# Substitutions in a minibinder against a RecX domain protein

The target is the RecX first three-helical domain-containing protein from a Bacillota bacterium.

Target sequence: MTAHSGLSNAVDEAVKLLSRKAYSEKNLADKLVTVGFDRTEVAECLHSLRNWHYINDREFAINRIKQLQTRLKSRAYTRLDLENLGLPKDLAGELLNTLYPEEQELRIAQQLLQKKANSQVNLRKMWAFLVRAGFSENTVHHCFPGIDPT

Starting binder sequence: SREEFLREIDRMSDEELRERLEELDREGERLVYLLEDQQGKMSPEEVQRAFNRFLETREQIFLIKRRLAERANQ

Here is the predicted structure of the unmutated complex.
């Protein structure tokens, strides 16, 4: 298939992709390469999209962190998700320090525990659930200080 | 509310904050006893209230300890 060559065609495909969902710059680039555009065409396309404000990795990451917090995901889960989406480590670290500090992770953990609770509560199972969900040792310890991890 | 609690602890001395920590720890231990040993005598609503209060004590302890640490670094 030769239908996907040229800068104009790469931009048309990228705009189509962006109309359906948000993309990180890396994931959009990877998608365009998979469709058949060479790396020079993709680089120029991303430059144009950046200049036109169609993509913005900082805004993408901010929205993704907030989305994952709404889904009550731990900070560790959120960090891995951003890394898998190709965000630079220093940008992800900066945004997590601002938007996902220790106090916020404690609040997310407590919301998750409240949602998990029912007519009966088992504190050891709640502790184990937070550990499996990837909450930090400090967060788990603040929630359940009397539970021995071993 | 959380914001009312933060305003309250801002007006407290370090000694008063440490006394409040001890009170919160004791309340938390009592709630653990209720949830671990007395749940069979509680309605579902009572269990939820005890658990929600337990979680609240943990958040209040965190906020007080953070405030004390901030004051120690001034």
């Amino acid at each position: 298939m030769t239908a996907h060559s040229g800068l104009s065609n790469a931009v048309d495909e990228a705009v189509k992709l962006l109309s359906r969902k948000a993309y990180s710059e890396k994931n959009l680039a990877d998608k365009l390469v998979t469709v058949g555009f060479d790396r020079t065409e993709v680089a120029e396309c991303l430059h144009s999209l950046r200049n036109w404000h169609y993509i913005n990795d900082r805004e993408f990451a901010i929205n993704r962190i907030k989305q994952l917090q709404t889904r009550l995901k731990s900070r560790a889960y959120t960090r891995l998700d951003l890394e898998n989406l190709g965000l630079p480590k220093d940008l992800a670290g900066e945004l997590l320090n601002t938007l996902y500090p220790e106090e916020q992770e404690l609040r997310i953990a407590q919301q998750l525990l409240q949602k998990k609770a029912n007519s009966q509560v088992n504190l050891r199972k709640m502790w184990a659930f937070l550990v499996r969900a990837g909450f930090s040792e400090n967060t788990v310890h603040h929630c359940f200080p009397g539970i021995d991890p071993t | 509310s959380r914001e009312e609690f933060l305003r309250e602890i801002d007006r407290m001395s370090d000694e008063e904050l440490r006394e409040r920590l001890e009170e919160l720890d004791r309340e938390g231990e009592r709630l653990v006893y209720l949830l671990e040993d007395q749940q069979g005598k509680m309605s579902p609503e009572e269990v939820q209230r005890a658990f929600n209060r337990f979680l609240e004590t943990r958040e209040q302890i965190f906020l007080i300890k953070r405030r004390l640490a901030e004051r120690a670094n001034q």

All structures and outcomes described here are computed predictions, and none has been checked by experiment.

1. The binder mutant Gln39Ala + Leu63Tyr scores far below the starting sequence, which remains the parent. Gln39, in helix 2, lies against the target's loop residues Gln120 and Val121 and hydrogen-bonds to the Val121 backbone, contacts that alanine cannot keep. Tyr63 makes firmer contact with target Glu103 than leucine does. The lost loop anchor is the likelier cause, although the substitutions are not tested separately.

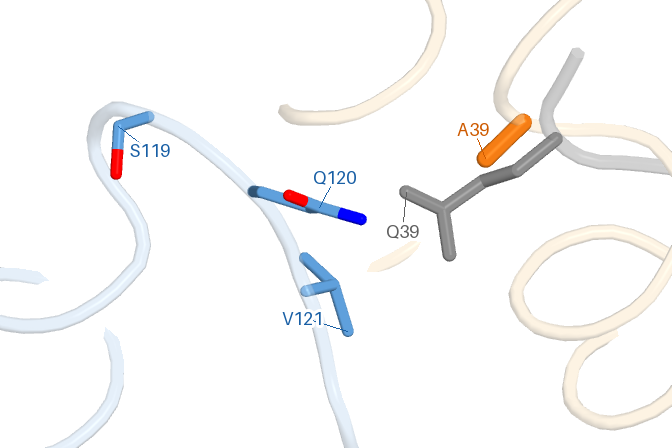
Gln39Ala near target Ser119, Gln120 and Val121, with the old side chain in gray, the new one in orange and target residues in blue. In every panel, a dashed line is a polar contact in that particular model; the text goes by what most predictions agree on, which may be fewer bonds.

2. Arg2Ser + Glu36Arg + Gln39Leu is predicted to destabilize the complex severely, and no reliable binding mode emerges. The mutant gives up the salt bridge from Arg2 in helix 1 to target Glu103, reverses a charge beside target Leu123, and removes the hydrogen-bonding amide of Gln39. Any of these could contribute.

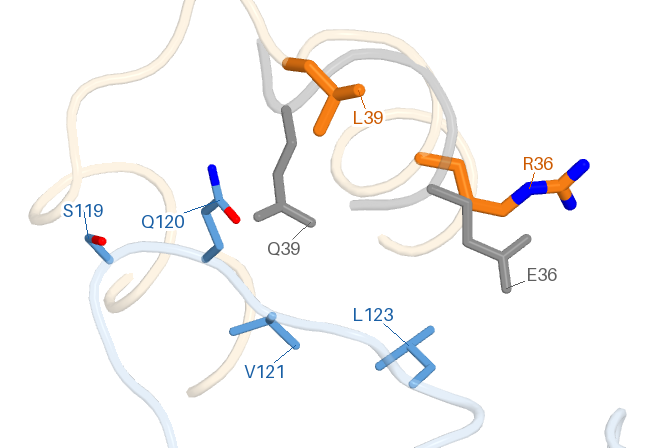
Gln39Leu and Glu36Arg, laid onto the parent's pose, near target Ser119, Gln120, Val121 and Leu123.

3. With Val47Leu, computed binding goes down. Valine, in helix 3, rests on target Val121. Leucine also reaches target Ser119 and Gln120, but the binder's Pro44 loses its contact with Ser119. The longer side chain may crowd the loop and disturb the neighboring fit.

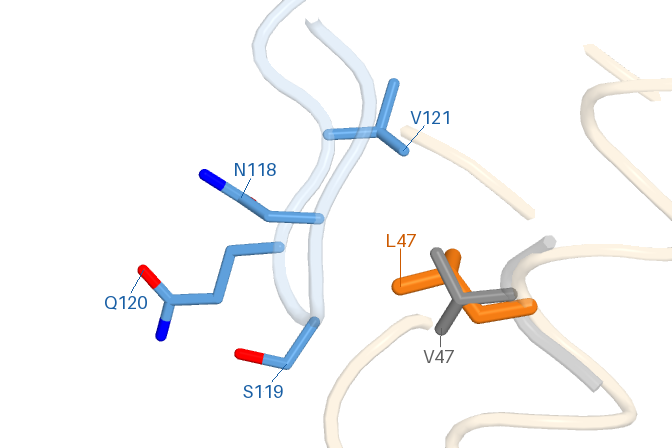
Val47Leu beside target Asn118, Ser119, Gln120 and Val121.

4. Glu36Ile + Phe62Leu scores far below the parent sequence, and its placement on the target is uncertain. In the parent, Glu36 touches target Leu123, while the Phe62 ring spreads over target Glu102, Glu103, Leu106 and His142. Leucine plausibly covers too little of this patch, but an effect of Ile36 cannot be excluded.

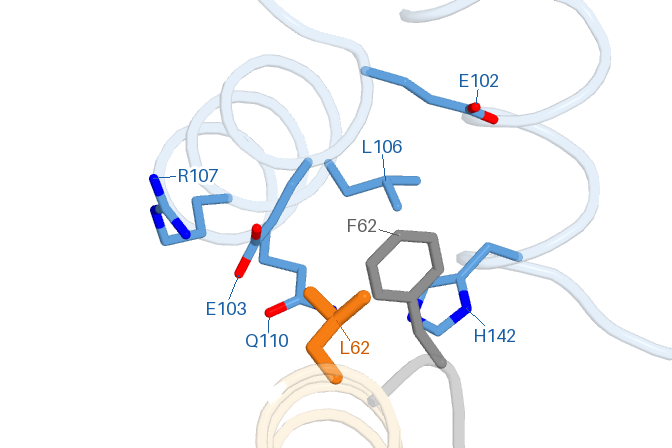
Phe62Leu among target Glu102, Glu103, Leu106, Arg107, Gln110 and His142.

5. Gln48Leu is predicted to stabilize the complex, and the mutant becomes the parent sequence. This helix 3 position trades a hydrogen bond to the backbone of target Asn118 for packing against Ala117 and Asn118. Burying nonpolar surface is probably worth more here than a hydrogen bond that water could equally supply.

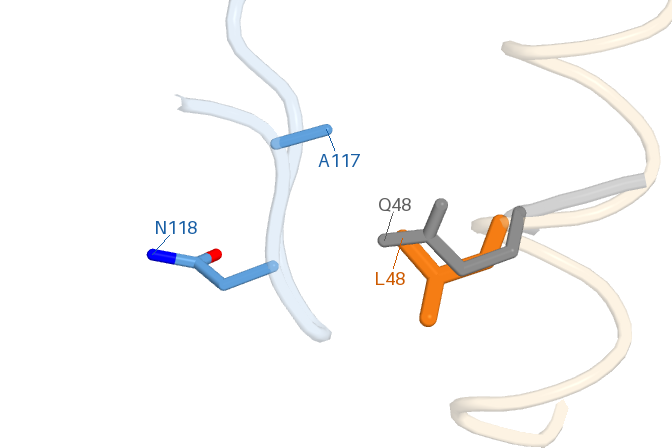
Gln48Leu next to target Ala117 and Asn118.

6. Computed binding falls steeply with Phe51Arg + Ile61Leu + Arg66Trp, which has no well-defined pose. In the parent, Phe51 sits among the target's nonpolar Leu113, Ala117, Val121, Leu123 and Met126, where burying a charge should be costly. Trp66 also cannot replace the salt bridge from Arg66 to target Glu103. Ile61 only grazes target His142 and is the least likely cause, though none is isolated.

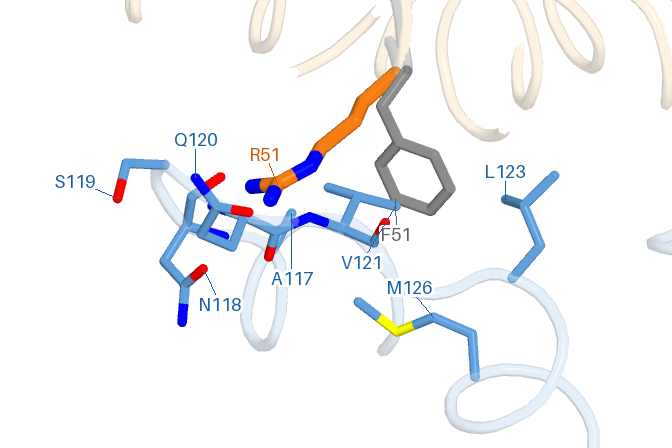
Phe51Arg, laid onto the parent's pose, with target residues Ala117 through Val121, Leu123 and Met126.

7. Leu6Lys + Gly28Ser + Asn52Ser scores above the parent sequence, and all three substitutions are carried forward. Leu6, in helix 1, has no lasting contact, whereas lysine forms a salt bridge with target Glu103. Ser52 hydrogen-bonds to target Gln114, which asparagine only brushes. Position 28 stays off the interface. The new polar contacts may explain the gain, but their shares are unknown.

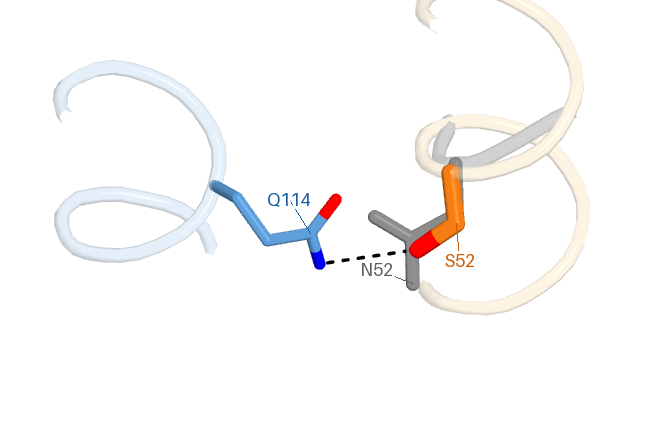
Asn52Ser beside target Gln114.

8. With Phe54Tyr + Glu59Met, computed binding goes up, and this mutant takes over as parent. Tyr54 keeps the ring contact with target Phe144 and adds a hydrogen bond to the Cys143 backbone, while the binder's Arg58 stops packing against Cys143. Met59 lies across target Leu106, Arg107 and Gln110, which glutamate scarcely reaches. Its flexible, nonpolar chain suits leucine and the aliphatic stems of the polar residues. Either substitution, or both, may be responsible.

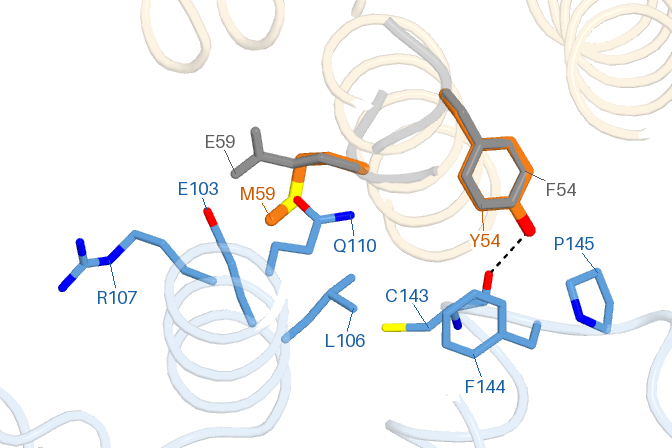
Glu59Met and Phe54Tyr with target Glu103, Leu106, Arg107, Gln110, Cys143, Phe144 and Pro145.

9. Ile64Val scores level with the parent sequence, which is retained. Neither side chain makes lasting contact with the target, so removing a methyl group at this helix 3 position presumably leaves the interface undisturbed.

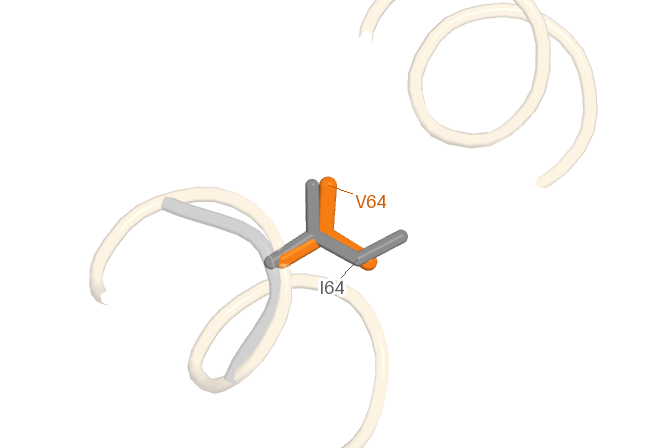
Ile64Val, with no target residue close enough to be drawn.

10. Val32Ala + Phe62Ile + Arg66Lys is predicted to destabilize the complex. Ala32 nearly loses touch with target Leu123. Ile62 holds target Leu106 and His142 but lets go of Glu102 and Glu103, and Lys66 keeps the salt bridge to Glu103 without arginine's packing. Arg58 regains contact with target Cys143, yet the three smaller side chains together seem to leave too much surface uncovered.

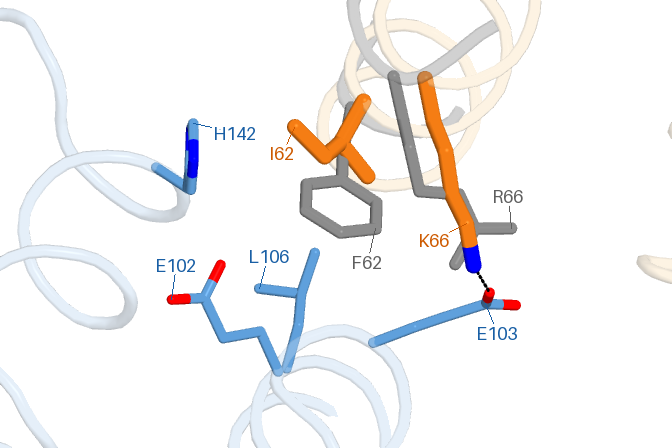
Phe62Ile and Arg66Lys near target Glu102, Glu103, Leu106 and His142.

11. Glu36Lys leaves computed binding essentially unchanged and is not kept. Lysine leans on target Leu123 as glutamate does, and the binder's Val47 picks up a contact with target Gln120. The contact at position 36 apparently relies on the aliphatic stem, with little regard for charge.

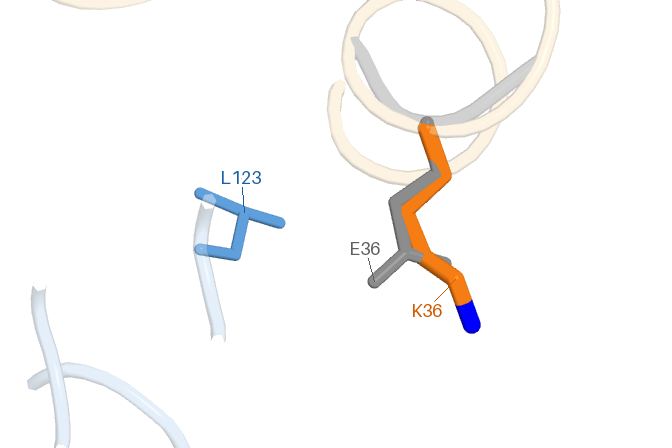
Glu36Lys against target Leu123.

12. Arg2Gln + Glu36Asn + Leu55Arg scores below the parent sequence. Gln2 hydrogen-bonds to target Arg107 but forfeits the Glu103 salt bridge, and the shorter Asn36 hardly reaches target Leu123. Arg55 preserves leucine's packing on target Gln110, Leu113 and Gln114, and the backbone hydrogen bond to Gln110. Around it, however, Ser52 loses its bond to Gln114 and Met59 its contact with Gln110, while the binder's Lys6 comes near the like-charged Arg107. The cost may be spread over several of these changes.

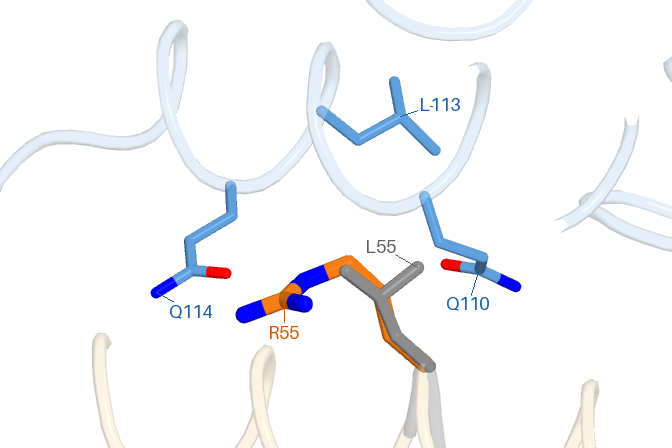
Leu55Arg with target Gln110, Leu113 and Gln114.

13. For Arg2Lys + Arg58Glu, computed binding drops sharply. Glu58 still touches target Pro145, but a carboxylate cannot donate the hydrogen bond that arginine makes to the His142 backbone. Lys2 forms no salt bridge with target Glu103 in this mutant and remains close to the positive Arg107.

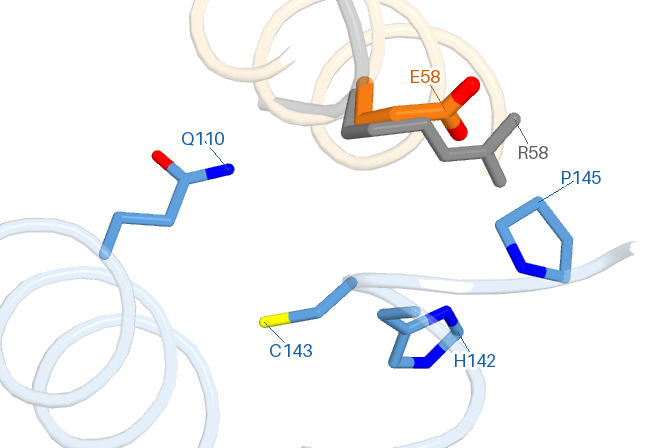
Arg58Glu near target Gln110, His142, Cys143 and Pro145.

14. Arg2Lys alone scores about the same as the parent sequence, so arginine stays. Here lysine does pair with target Glu103, though it no longer packs against Arg107. This points to Arg58Glu as the main source of the preceding loss, perhaps because it turns a negative charge toward the target's backbone carbonyls.

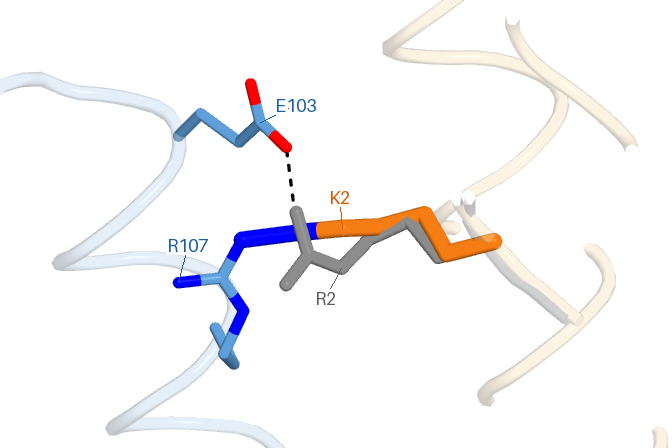
Arg2Lys with target Glu103 and Arg107.

15. Gln39Glu + Arg58Asn + Met59Leu is predicted to destabilize the complex. Glu39 disengages from the target loop, and Leu59 keeps only target Leu106, losing Arg107 and Gln110. Asn58 still touches target Pro145 but hydrogen-bonds to the backbone of Cys143 instead of His142. Tyr54 loses its own bond to Cys143 and gains contact with target Leu123. With so many shifts, the loss cannot be assigned to one substitution.

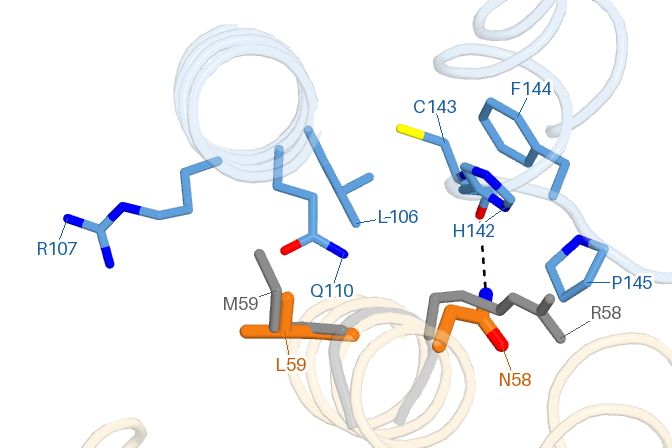
Arg58Asn and Met59Leu with target Leu106, Arg107, Gln110 and His142 through Pro145.

16. Ser52His makes no appreciable difference to computed binding and is not adopted. Histidine only skims target Gln114, and the serine hydrogen bond disappears. That bond therefore seems dispensable, which hints that the gain in mutant 7 owes more to its other substitutions.

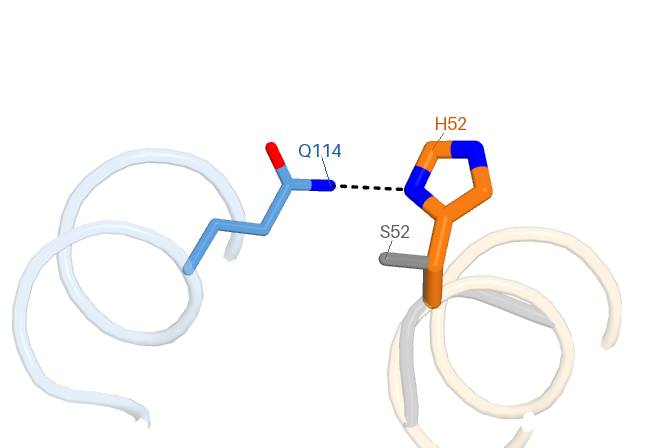
Ser52His beside target Gln114.

17. Val47Ser scores on a par with the parent sequence, which stands. Serine makes only glancing contact with target Ser119 and Val121, so valine's packing on Val121 appears to add little. Together with Val47Leu, this suggests that the site tolerates a smaller side chain more readily than a larger one.

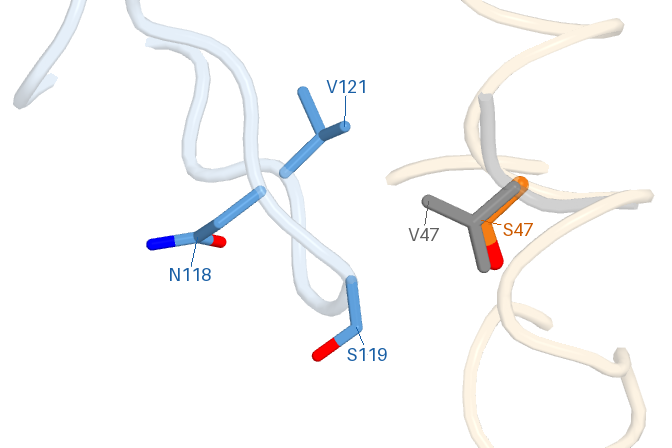
Val47Ser near target Asn118, Ser119 and Val121.

The best design overall is mutant 8, which carries Leu6Lys + Gly28Ser + Gln48Leu + Asn52Ser + Phe54Tyr + Glu59Met. It scores far above the starting sequence, and its interface is predicted with confidence.

Final binder sequence: SREEFKREIDRMSDEELRERLEELDRESERLVYLLEDQQGKMSPEEVLRAFSRYLETRMQIFLIKRRLAERANQ

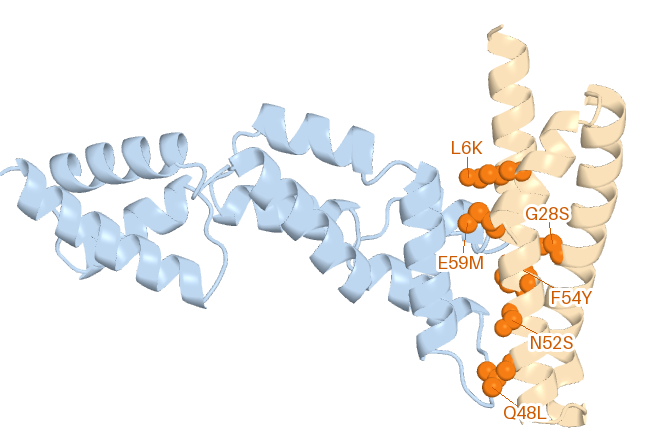
The whole final complex, with the target in pale blue, the binder in pale orange and side chains that differ from the start as orange spheres.

Against this target, the predictions favor a broad, largely nonpolar face on the binder's helix 3. Phe51 occupies the hydrophobic patch around target Leu113, Val121 and Met126, flanked by Leu48 and Leu55, while Met59 and the aromatic Phe62 cover the surface around target Leu106. Of these, only Leu48 is shown to help on its own.

Hydrogen bonds to the target's backbone appear to secure the edges: Gln39 to Val121, Tyr54 to Cys143 and Arg58 to His142. Target Glu103 is best met by long, positive side chains at binder positions 2, 6 and 66. Position 36 accepts either glutamate or lysine, and positions 52 and 64 tolerate the changes tried.

The clearest things to avoid are an acidic residue at position 58 and extra bulk at 47. Replacing Gln39, putting a charge at 51 or 55, and shrinking Phe62 also look unfavorable, although that evidence comes only from combined substitutions.